Designing a helical minibinder against ribosomal protein bL12

The target is large ribosomal subunit protein bL12 from the Terrabacteria group, a component of the ribosomal stalk that helps recruit translation factors.

Target sequence: MAITKDDIIKALEDMKLAELNELVKAIEDHFEVVAAAAVAAPAADGGATTGALTEVDVVLTDAGQSKVAVIKLVGQLTGKGLMDAKAVVEKLPAIIKAKVKPEEGEEIKGQLVAAGATVELK

The site has two parts: a largely hydrophobic helical stretch of the target from Lys5 to Val33, and a second patch around its Ser66 to Gln76 and Gln111 to Ala115. The binder is a 70-residue minibinder with two helices.

Starting binder sequence: SDEELEELEKEFEEAMRRYRRALRDLIIFILSSPPSSPGFKRDLRRRLAKVRAAAKVANVIEELIEEVRN

The predicted pose of the binder on its target:
């Protein structure tokens, strides 16, 4: 018996937030895509990585349609209170995090973009 | 305030819809792609990043709702 798309949709609709979080973690663990194993990956091509950027700034350029979610995320990322984070979002473009690892910057960008924002890594 | 909580609950419902949608797309990708195919891990990682981003939004809003209620 193959599982259909309808079965998946029905199961996901019944799952609570905590159950969805557990499912995502199980998928990550199974495929080992989020674990620090990527940091331990061998240098298979033998070339040293000489990237132009070792650290990036996360710049929020537009808040999009879901400002409440963006403002809360900014507050969490910057450690600011909700009112201060709102002020940041109203004065775009703004640096949300400075001098972070490119991997961390990509995660932060992904979160803000998922909330509807536009973000650049510089 | 009551108005703040209502707004947060509406944002939470929308965030949950986006989270479930992203996760559905990820699972369908996994079911439809052989793990040995070229680019599987790259595409998986990309879709997983979208899922984690949607998850973060939903989790943040739930935390806000709990703070307002308590």
């Amino acid at each position: 018996m193959a599982i259909t798309k309808d079965d998946i949709i029905k199961a996901l609709e019944d799952m609570k937030l905590a159950e969805l979080n557990e499912l995502v973690k199980a998928i990550e663990d199974h495929f080992e895509v989020v674990a620090a194993a990527a940091v331990a990956a061998p240098a298979a091509d033998g070339g040293a990585t000489t990237g132009a950027l070792t650290e990036v700034d996360v710049v929020l350029t537009d808040a999009g349609q879901s400002k409440v979610a963006v403002i809360k995320l900014v507050g969490q990322l910057t450690g600011k209170g909700l009112m201060d984070a709102k002020a940041v979002v109203e004065k775009l473009p703004a640096i949300i995090k400075a001098k972070v690892k490119p991997e961390e910057g990509e995660e932060i960008k992904g979160q803000l973009v998922a909330a509807g924002a536009t973000v650049e890594l510089k | 305030s009551d108005e703040e909580l209502e707004e947060l609950e509406k944002e939470f419902e929308e965030a949950m819809r986006r989270y479930r949608r992203a996760l559905r797309d990820l699972i369908i990708f996994i079911l439809s792609s052989p793990p040995s195919s070229p680019g599987f891990k790259r595409d998986l990682r990309r879709r997983l990043a979208k899922v984690r981003a949607a998850a973060k939004v939903a989790n943040v809003i739930e935390e806000l709702i709990e703070e307002v209620r308590n």

All structures and binding effects described here are computed, and none has been measured. Each round makes substitutions in the baseline, the best binder so far, and is compared with it.

1. Q: What does p.Glu14Arg/p.Ala49Arg/p.Ala54His do to the starting binder?
A: It ranks better and becomes the baseline. In the binder's second helix, His54 packs against target Ala114, where alanine made no lasting contact. Arg14, in the first helix, only grazes target Ser66, and Arg49 has no stable partner. The longer reach of histidine plausibly helps, though its effect is not isolated.

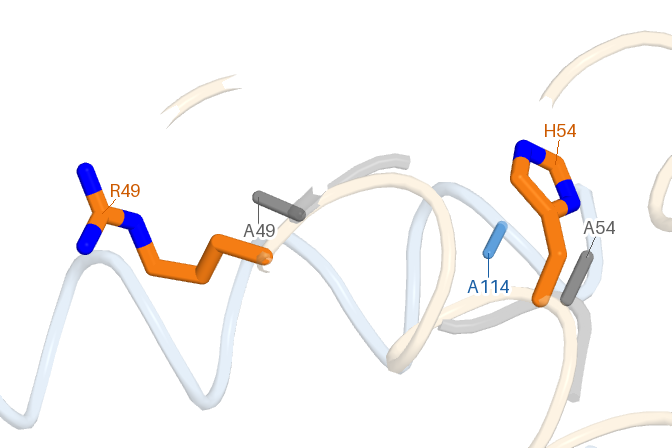
Close-up of p.Ala54His/p.Ala49Arg with target Ala114, showing old side chains in gray, new ones in orange and target residues in blue. The close-ups each come from a single predicted structure, whose polar contacts are dashed; the description keeps to bonds found in a majority of the models.

2. Q: How does p.Val60Leu/p.Leu64Ala, in the second helix, fare?
A: Predicted affinity increases, and both substitutions are kept. Binder Leu60 lies against target Lys72 and Leu73, as valine did, while Ala64 retains target Lys72 but gives up Val68. Binder Lys56 gains a hydrogen bond to target Gln111. Moving bulk from position 64 to 60 may seat the helix more snugly.

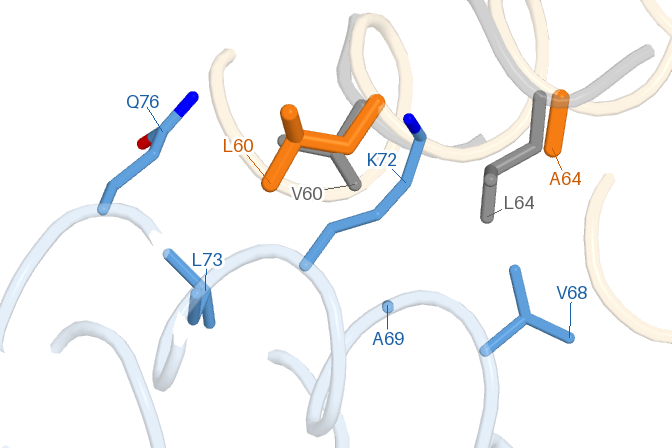
Close-up of p.Val60Leu/p.Leu64Ala with target Val68, Lys72 and Leu73.

3. Q: What follows from p.Glu11Arg/p.Leu31Lys/p.Pro35Arg/p.Ile61Leu?
A: The set is predicted to be neutral, so the baseline stays. Binder Arg11 trades target Ser66 for Gly116 and a hydrogen bond to the Val113 backbone. Binder Lys31 swaps packing on target Ile8 for a bond to the Ile3 backbone, loop residue Arg35 leans on target Phe31, and Leu61 retains target Ala69. Binder His54 and Lys56 lose target Ala114 and Gln76 respectively, so gains and losses may cancel.

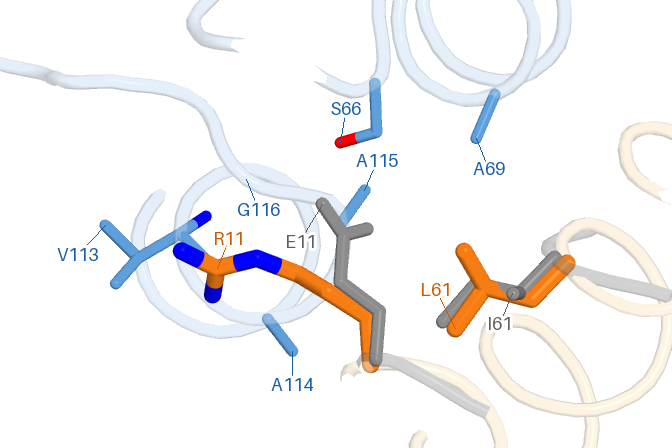
Close-up of p.Glu11Arg/p.Ile61Leu with target Ser66, Ala69, Val113 and Gly116, the old binder overlaid on the new pose.

4. Q: How does p.Met16Trp/p.Leu48His/p.Ala58Phe compare?
A: It ranks far worse and is dropped. Binder Trp16 keeps methionine's contacts with target Leu17 and Leu20, Phe58 presses on that same Leu17, and His48 adds a hydrogen bond to target Glu28. However, binder Phe12 loses target Leu17, and Tyr19 loses its backbone hydrogen bonds to target Leu20 and Asn21. The added rings may crowd an already occupied pocket.

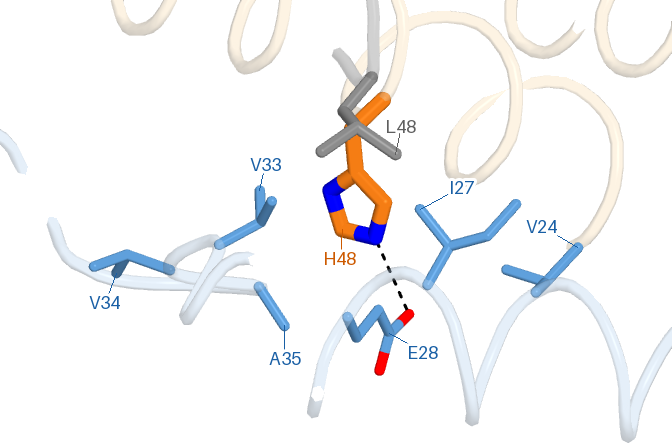
Close-up of p.Leu48His with target Glu28, Val33 and Ala35.

5. Q: What is the effect of p.Glu11Ser/p.Leu26Tyr in the first helix?
A: The variant is expected to be a weaker binder and is set aside. Binder Ser11 hydrogen-bonds to target Ser66, which glutamate rested against, and Tyr26 meets target Ile27 as leucine did. Meanwhile binder Tyr19 and Leu23 lose contacts with target Leu20, and binder Ile27 loses target Leu12, suggesting looser central packing.

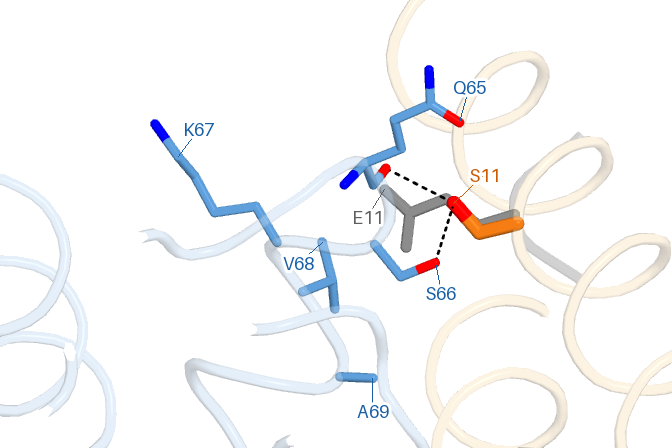
Close-up of p.Glu11Ser with target Ser66 and its neighbours.

6. Q: Where does p.Arg24Leu/p.Ile61Val rank?
A: It ranks better and is carried forward. Binder Arg24 lay against target Ile9; leucine covers both Ile9 and Leu12, and an uncharged side chain probably suits this oily surface. Binder Val61 draws back from target Ala69. Elsewhere, binder Glu11 gains a hydrogen bond to the target Lys67 backbone, and Glu63 forms a salt bridge with target Lys72.

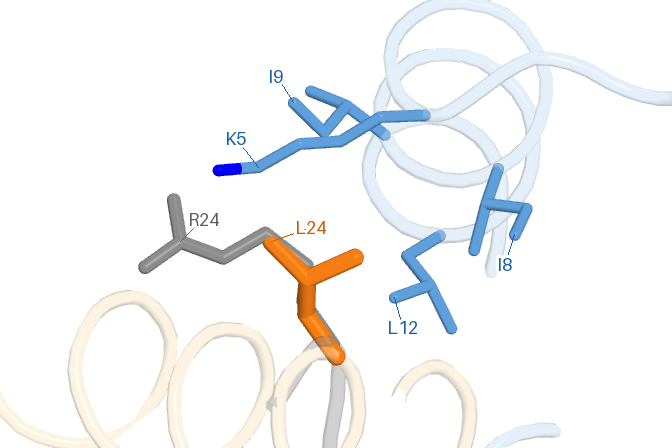
Close-up of p.Arg24Leu with target Ile9 and Leu12.

7. Q: What happens with p.Glu11Arg/p.Lys41Val/p.Leu60Phe/p.Glu63Leu?
A: Predicted affinity decreases sharply, and the baseline stands. None of the new side chains holds a lasting contact. The binder loses Glu11's bonds to the backbone of target Lys67 and Val68, Lys41's bond to that of target Phe31, and the hold of Leu60 and Glu63 on target Lys72. Arg11 also appeared in a neutral set in round 3, so it may not be the main cause.

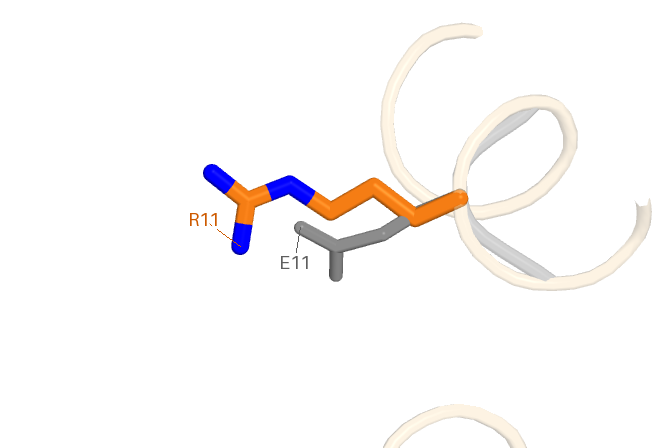
Close-up of p.Glu11Arg, the old binder overlaid on the new pose, with no target residue near enough to draw.

8. Q: What is predicted for p.Arg20Asn/p.Ala58Trp?
A: The pair is predicted to be strongly deleterious and is discarded. Binder Arg20 hydrogen-bonded to the backbone of target Leu12 and Met15; asparagine, apparently too short, makes only glancing contacts. Binder Trp58 packs against target Leu17, while binder Phe12 and Met16 lose it. As in round 4, a ring at 58 may displace its neighbours.

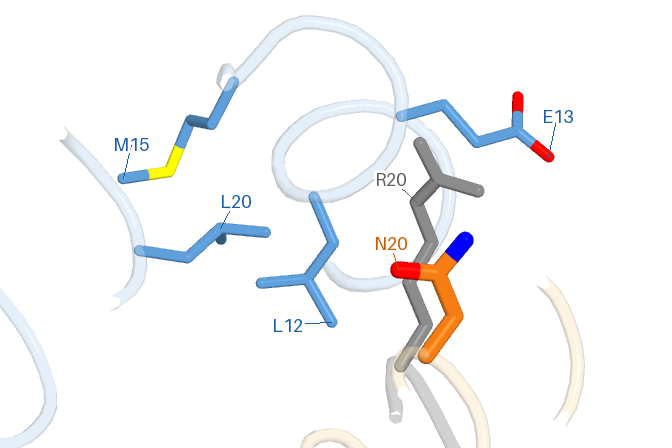
Close-up of p.Arg20Asn with target Leu12, Glu13, Met15 and Leu20.

9. Q: How does the binder respond to p.Tyr19Ile/p.Glu67Arg?
A: It ranks much worse, and neither substitution is kept. Binder Tyr19 packed against target Leu17, Leu20 and Val24 and hydrogen-bonded to Leu20 and Asn21. Isoleucine, lacking the ring and hydroxyl, retains only the Leu20 packing. Binder Arg67 replaces a salt bridge to target Lys72 with a nearby like charge. Both changes plausibly contribute.

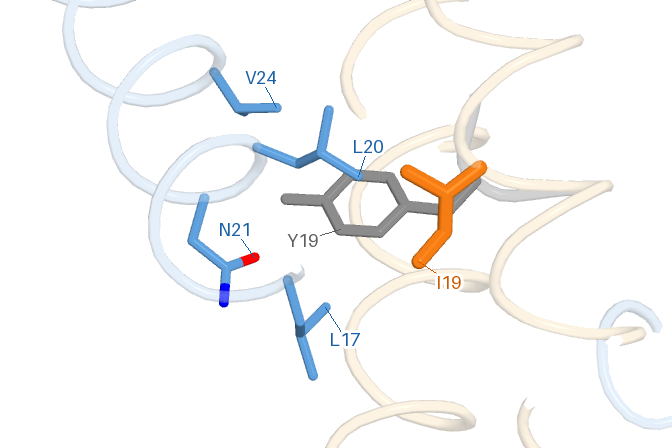
Close-up of p.Tyr19Ile with target Leu17, Leu20, Asn21 and Val24.

10. Q: What comes of p.Ile28Leu/p.Arg45Lys/p.Leu60Met/p.Val61Pro?
A: A much weaker binder is expected, so the baseline remains. Binder Leu28 and Lys45 preserve the contacts with target Lys5 and Val33 respectively. Binder Met60 keeps target Leu73 but loses Lys72, and Pro61 has no stable partner. Proline cannot donate a helical backbone hydrogen bond and may distort the second helix.

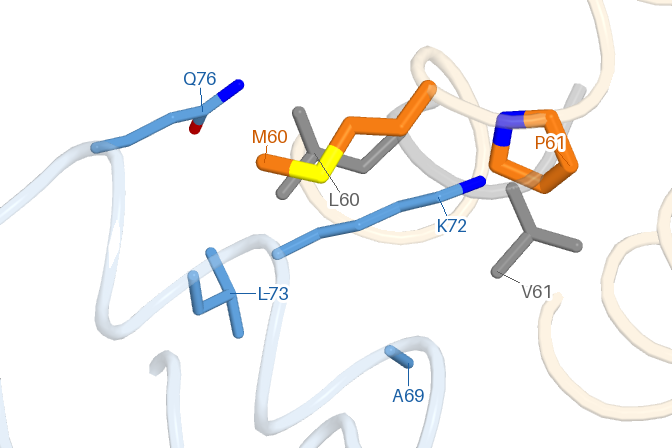
Close-up of p.Leu60Met/p.Val61Pro with target Ala69, Lys72 and Leu73.

11. Q: How does p.Pro38Gly/p.Lys41Arg/p.Lys56Arg/p.Leu60Asp perform?
A: Predicted affinity decreases greatly, and the set is dropped. Binder loop position 38 stays clear of the target, and Arg41 keeps the bond to the target Phe31 backbone but loses Val33. Binder Arg56 gives up lysine's hydrogen bonds to target Gln76 and Gln111. Neither it nor binder Asp60 packs against target Leu73, a hydrophobic residue that probably suits aspartate poorly.

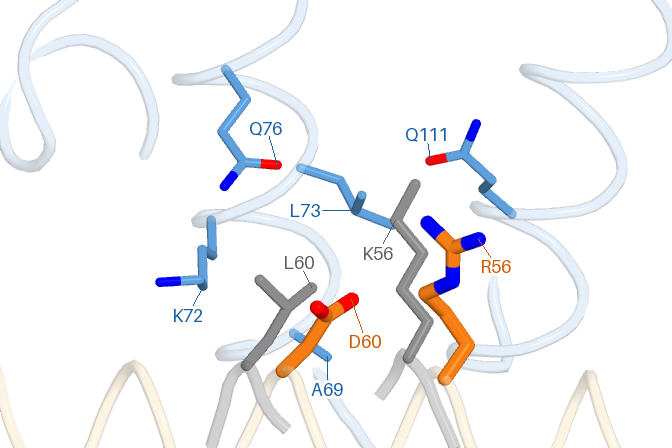
Close-up of p.Leu60Asp/p.Lys56Arg with target Lys72, Leu73, Gln76 and Gln111.

12. Q: What does p.Glu11Asp/p.Tyr19Pro/p.Arg49Ala/p.Glu62Ile yield?
A: It ranks far worse and is discarded. The complex cannot be modelled reliably, so the new contacts are unknown. In the baseline, binder Glu11 holds target Ser66 to Val68, Arg49 touches target Ala35, and Tyr19 and Glu62 meet target Leu17. Proline at 19 is a likely culprit, removing a well-connected side chain and straining the first helix.

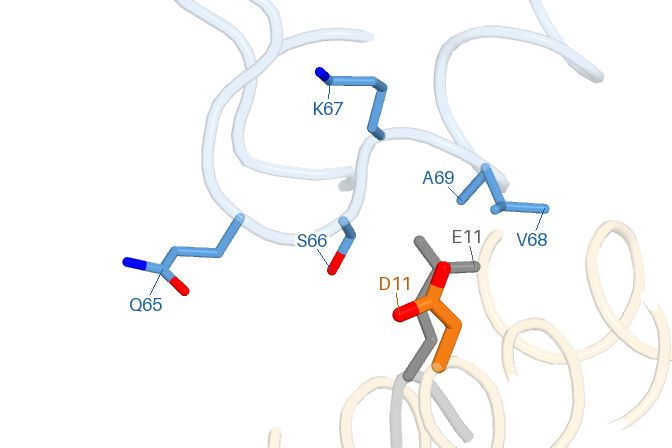
Close-up of p.Glu11Asp with target Ser66, Lys67 and Val68.

13. Q: What is the outcome of p.Ile28Trp/p.Val57Phe/p.Leu60Ile?
A: The combination is predicted to be highly deleterious and is not kept. Binder Trp28 adds target Ile8 to its Lys5 contact, Phe57 exchanges target Ala114 for Ala69, and Ile60 loses target Leu73. Binder Glu11 also lets go of target Lys67 and Val68. Shape may matter more than added hydrophobic bulk here.

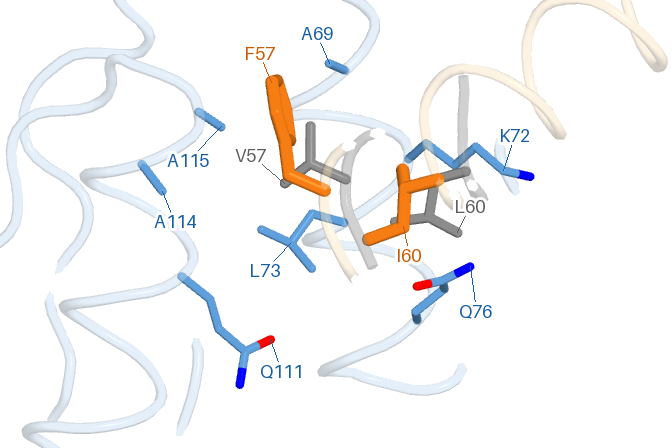
Close-up of p.Val57Phe/p.Leu60Ile with target Ala69, Leu73, Ala114 and Ala115.

14. Q: How does p.Leu8Ile/p.Ile28Met/p.Ser32Asn/p.Lys41Arg fare?
A: It is expected to be a stronger binder and becomes the baseline. Binder Arg41 hydrogen-bonds to the backbone of target Glu32 as well as Phe31. Binder Met28 retains target Lys5, Ile8 eases off target Val68, and Asn32 stays clear. Binder Glu11 shifts a backbone bond from target Lys67 to Ala69. Arginine's branched tip may help, but it made no Glu32 bond in round 11, so context seems to matter.

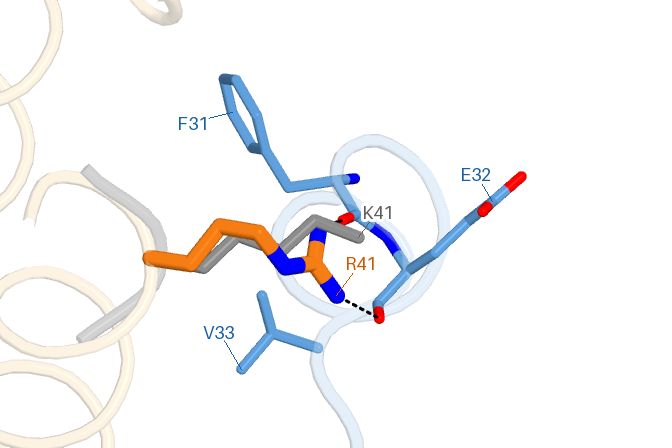
Close-up of p.Lys41Arg with target Phe31, Glu32 and Val33.

15. Q: What results from p.Met28Ser/p.Val57Ser/p.Glu62Ala/p.Glu67His?
A: Predicted affinity decreases steeply, leaving the baseline unchanged. Binder Ser28 loses target Lys5, Ser57 loses target Ala114, and Ala62 only brushes target Leu17. The salt bridges from binder positions 63 and 67 to target Lys72 both disappear. Reduced packing and lost charge pairing probably add up.

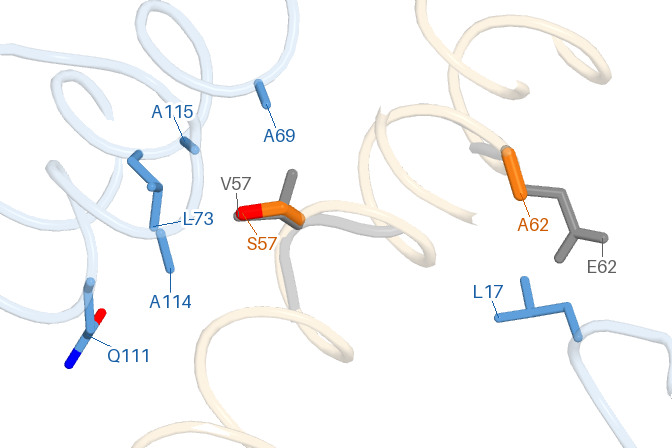
Close-up of p.Val57Ser/p.Glu62Ala with target Leu17, Ala114 and Ala115.

16. Q: What is the effect of p.Asp25Ala/p.Ile30Val/p.Lys50Ile?
A: It ranks about the same and is not adopted. Binder positions 25 and 50 make no lasting target contact before or after, and Val30 rests against target Phe31 as isoleucine did. Binder Lys56 regains a hydrogen bond to target Gln111, but the interface otherwise changes little.

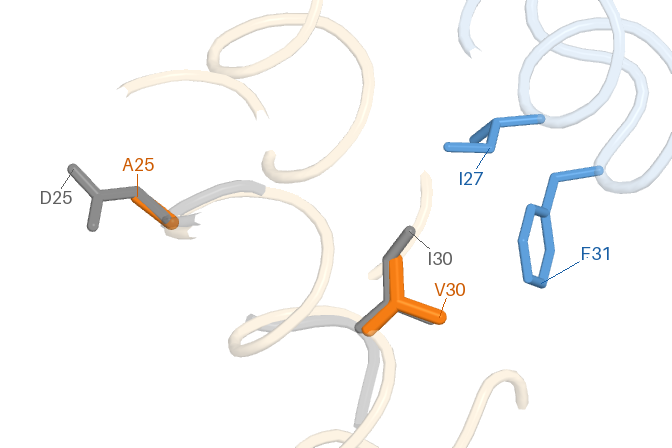
Close-up of p.Ile30Val/p.Asp25Ala with target Ile27 and Phe31.

17. Q: How does p.Glu11Phe/p.Asn59Lys/p.Leu60Ala/p.Ala64Lys compare?
A: It is expected to be a far weaker binder and is dropped. Binder Phe11 touches target Ala69 but cannot make glutamate's hydrogen bonds to the target backbone. Binder Lys59 loses asparagine's bond to target Asn21, Ala60 leaves target Lys72 and Leu73, and Lys64 finds no partner. Both helices appear to lose anchors.

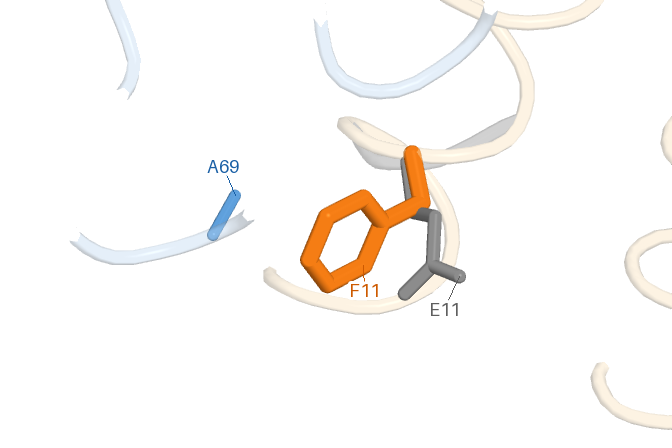
Close-up of p.Glu11Phe with target Ala69, the old binder overlaid on the new pose.

The best design is that of round 14, which also carries the substitutions from rounds 1, 2 and 6. It ranks far better than the start, and its interface is predicted with confidence.

Final binder sequence: SDEELEEIEKEFERAMRRYRRALLDLIMFILNSPPSSPGFRRDLRRRLRKVRAHAKVANLVEEAIEEVRN

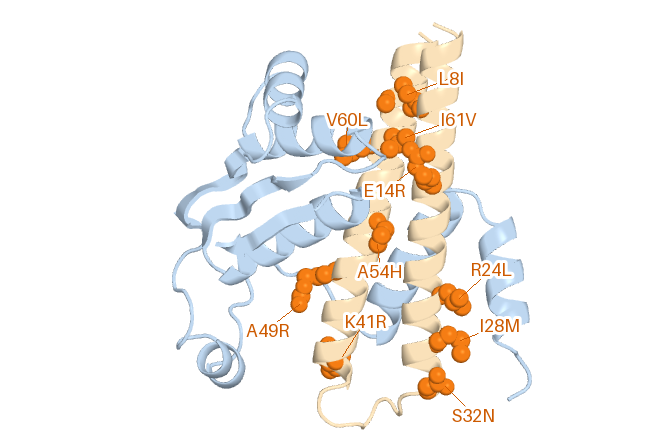
The whole final complex, with the target in pale blue, the binder in pale orange and side chains that differ from the start as orange spheres.

Because substitutions came in groups, preferences at single positions are inferences. On the binder's first helix, the predictions favor Tyr19 for combined packing and hydrogen bonding, a long Arg20 to reach the target backbone, and Glu11 beside the target's Ser66 to Ala69. They favor hydrophobic side chains at binder positions 12, 16, 23, 24, 26, 27 and 30 to cover the target's helical stretch.

On the second helix, they favor a basic residue at 41, hydrophobic residues at 40, 44, 48 and 51, and Arg52 opposite target Glu28. Binder Asn59 bonds to target Asn21, while His54, Lys56, Val57 and Leu60 fit the second patch. Acidic residues at binder positions 63 and 67 complement target Lys72.

The predictions argue against proline within the helices, large rings at binder position 58, a positive charge at 67, and replacing Tyr19 or Leu60.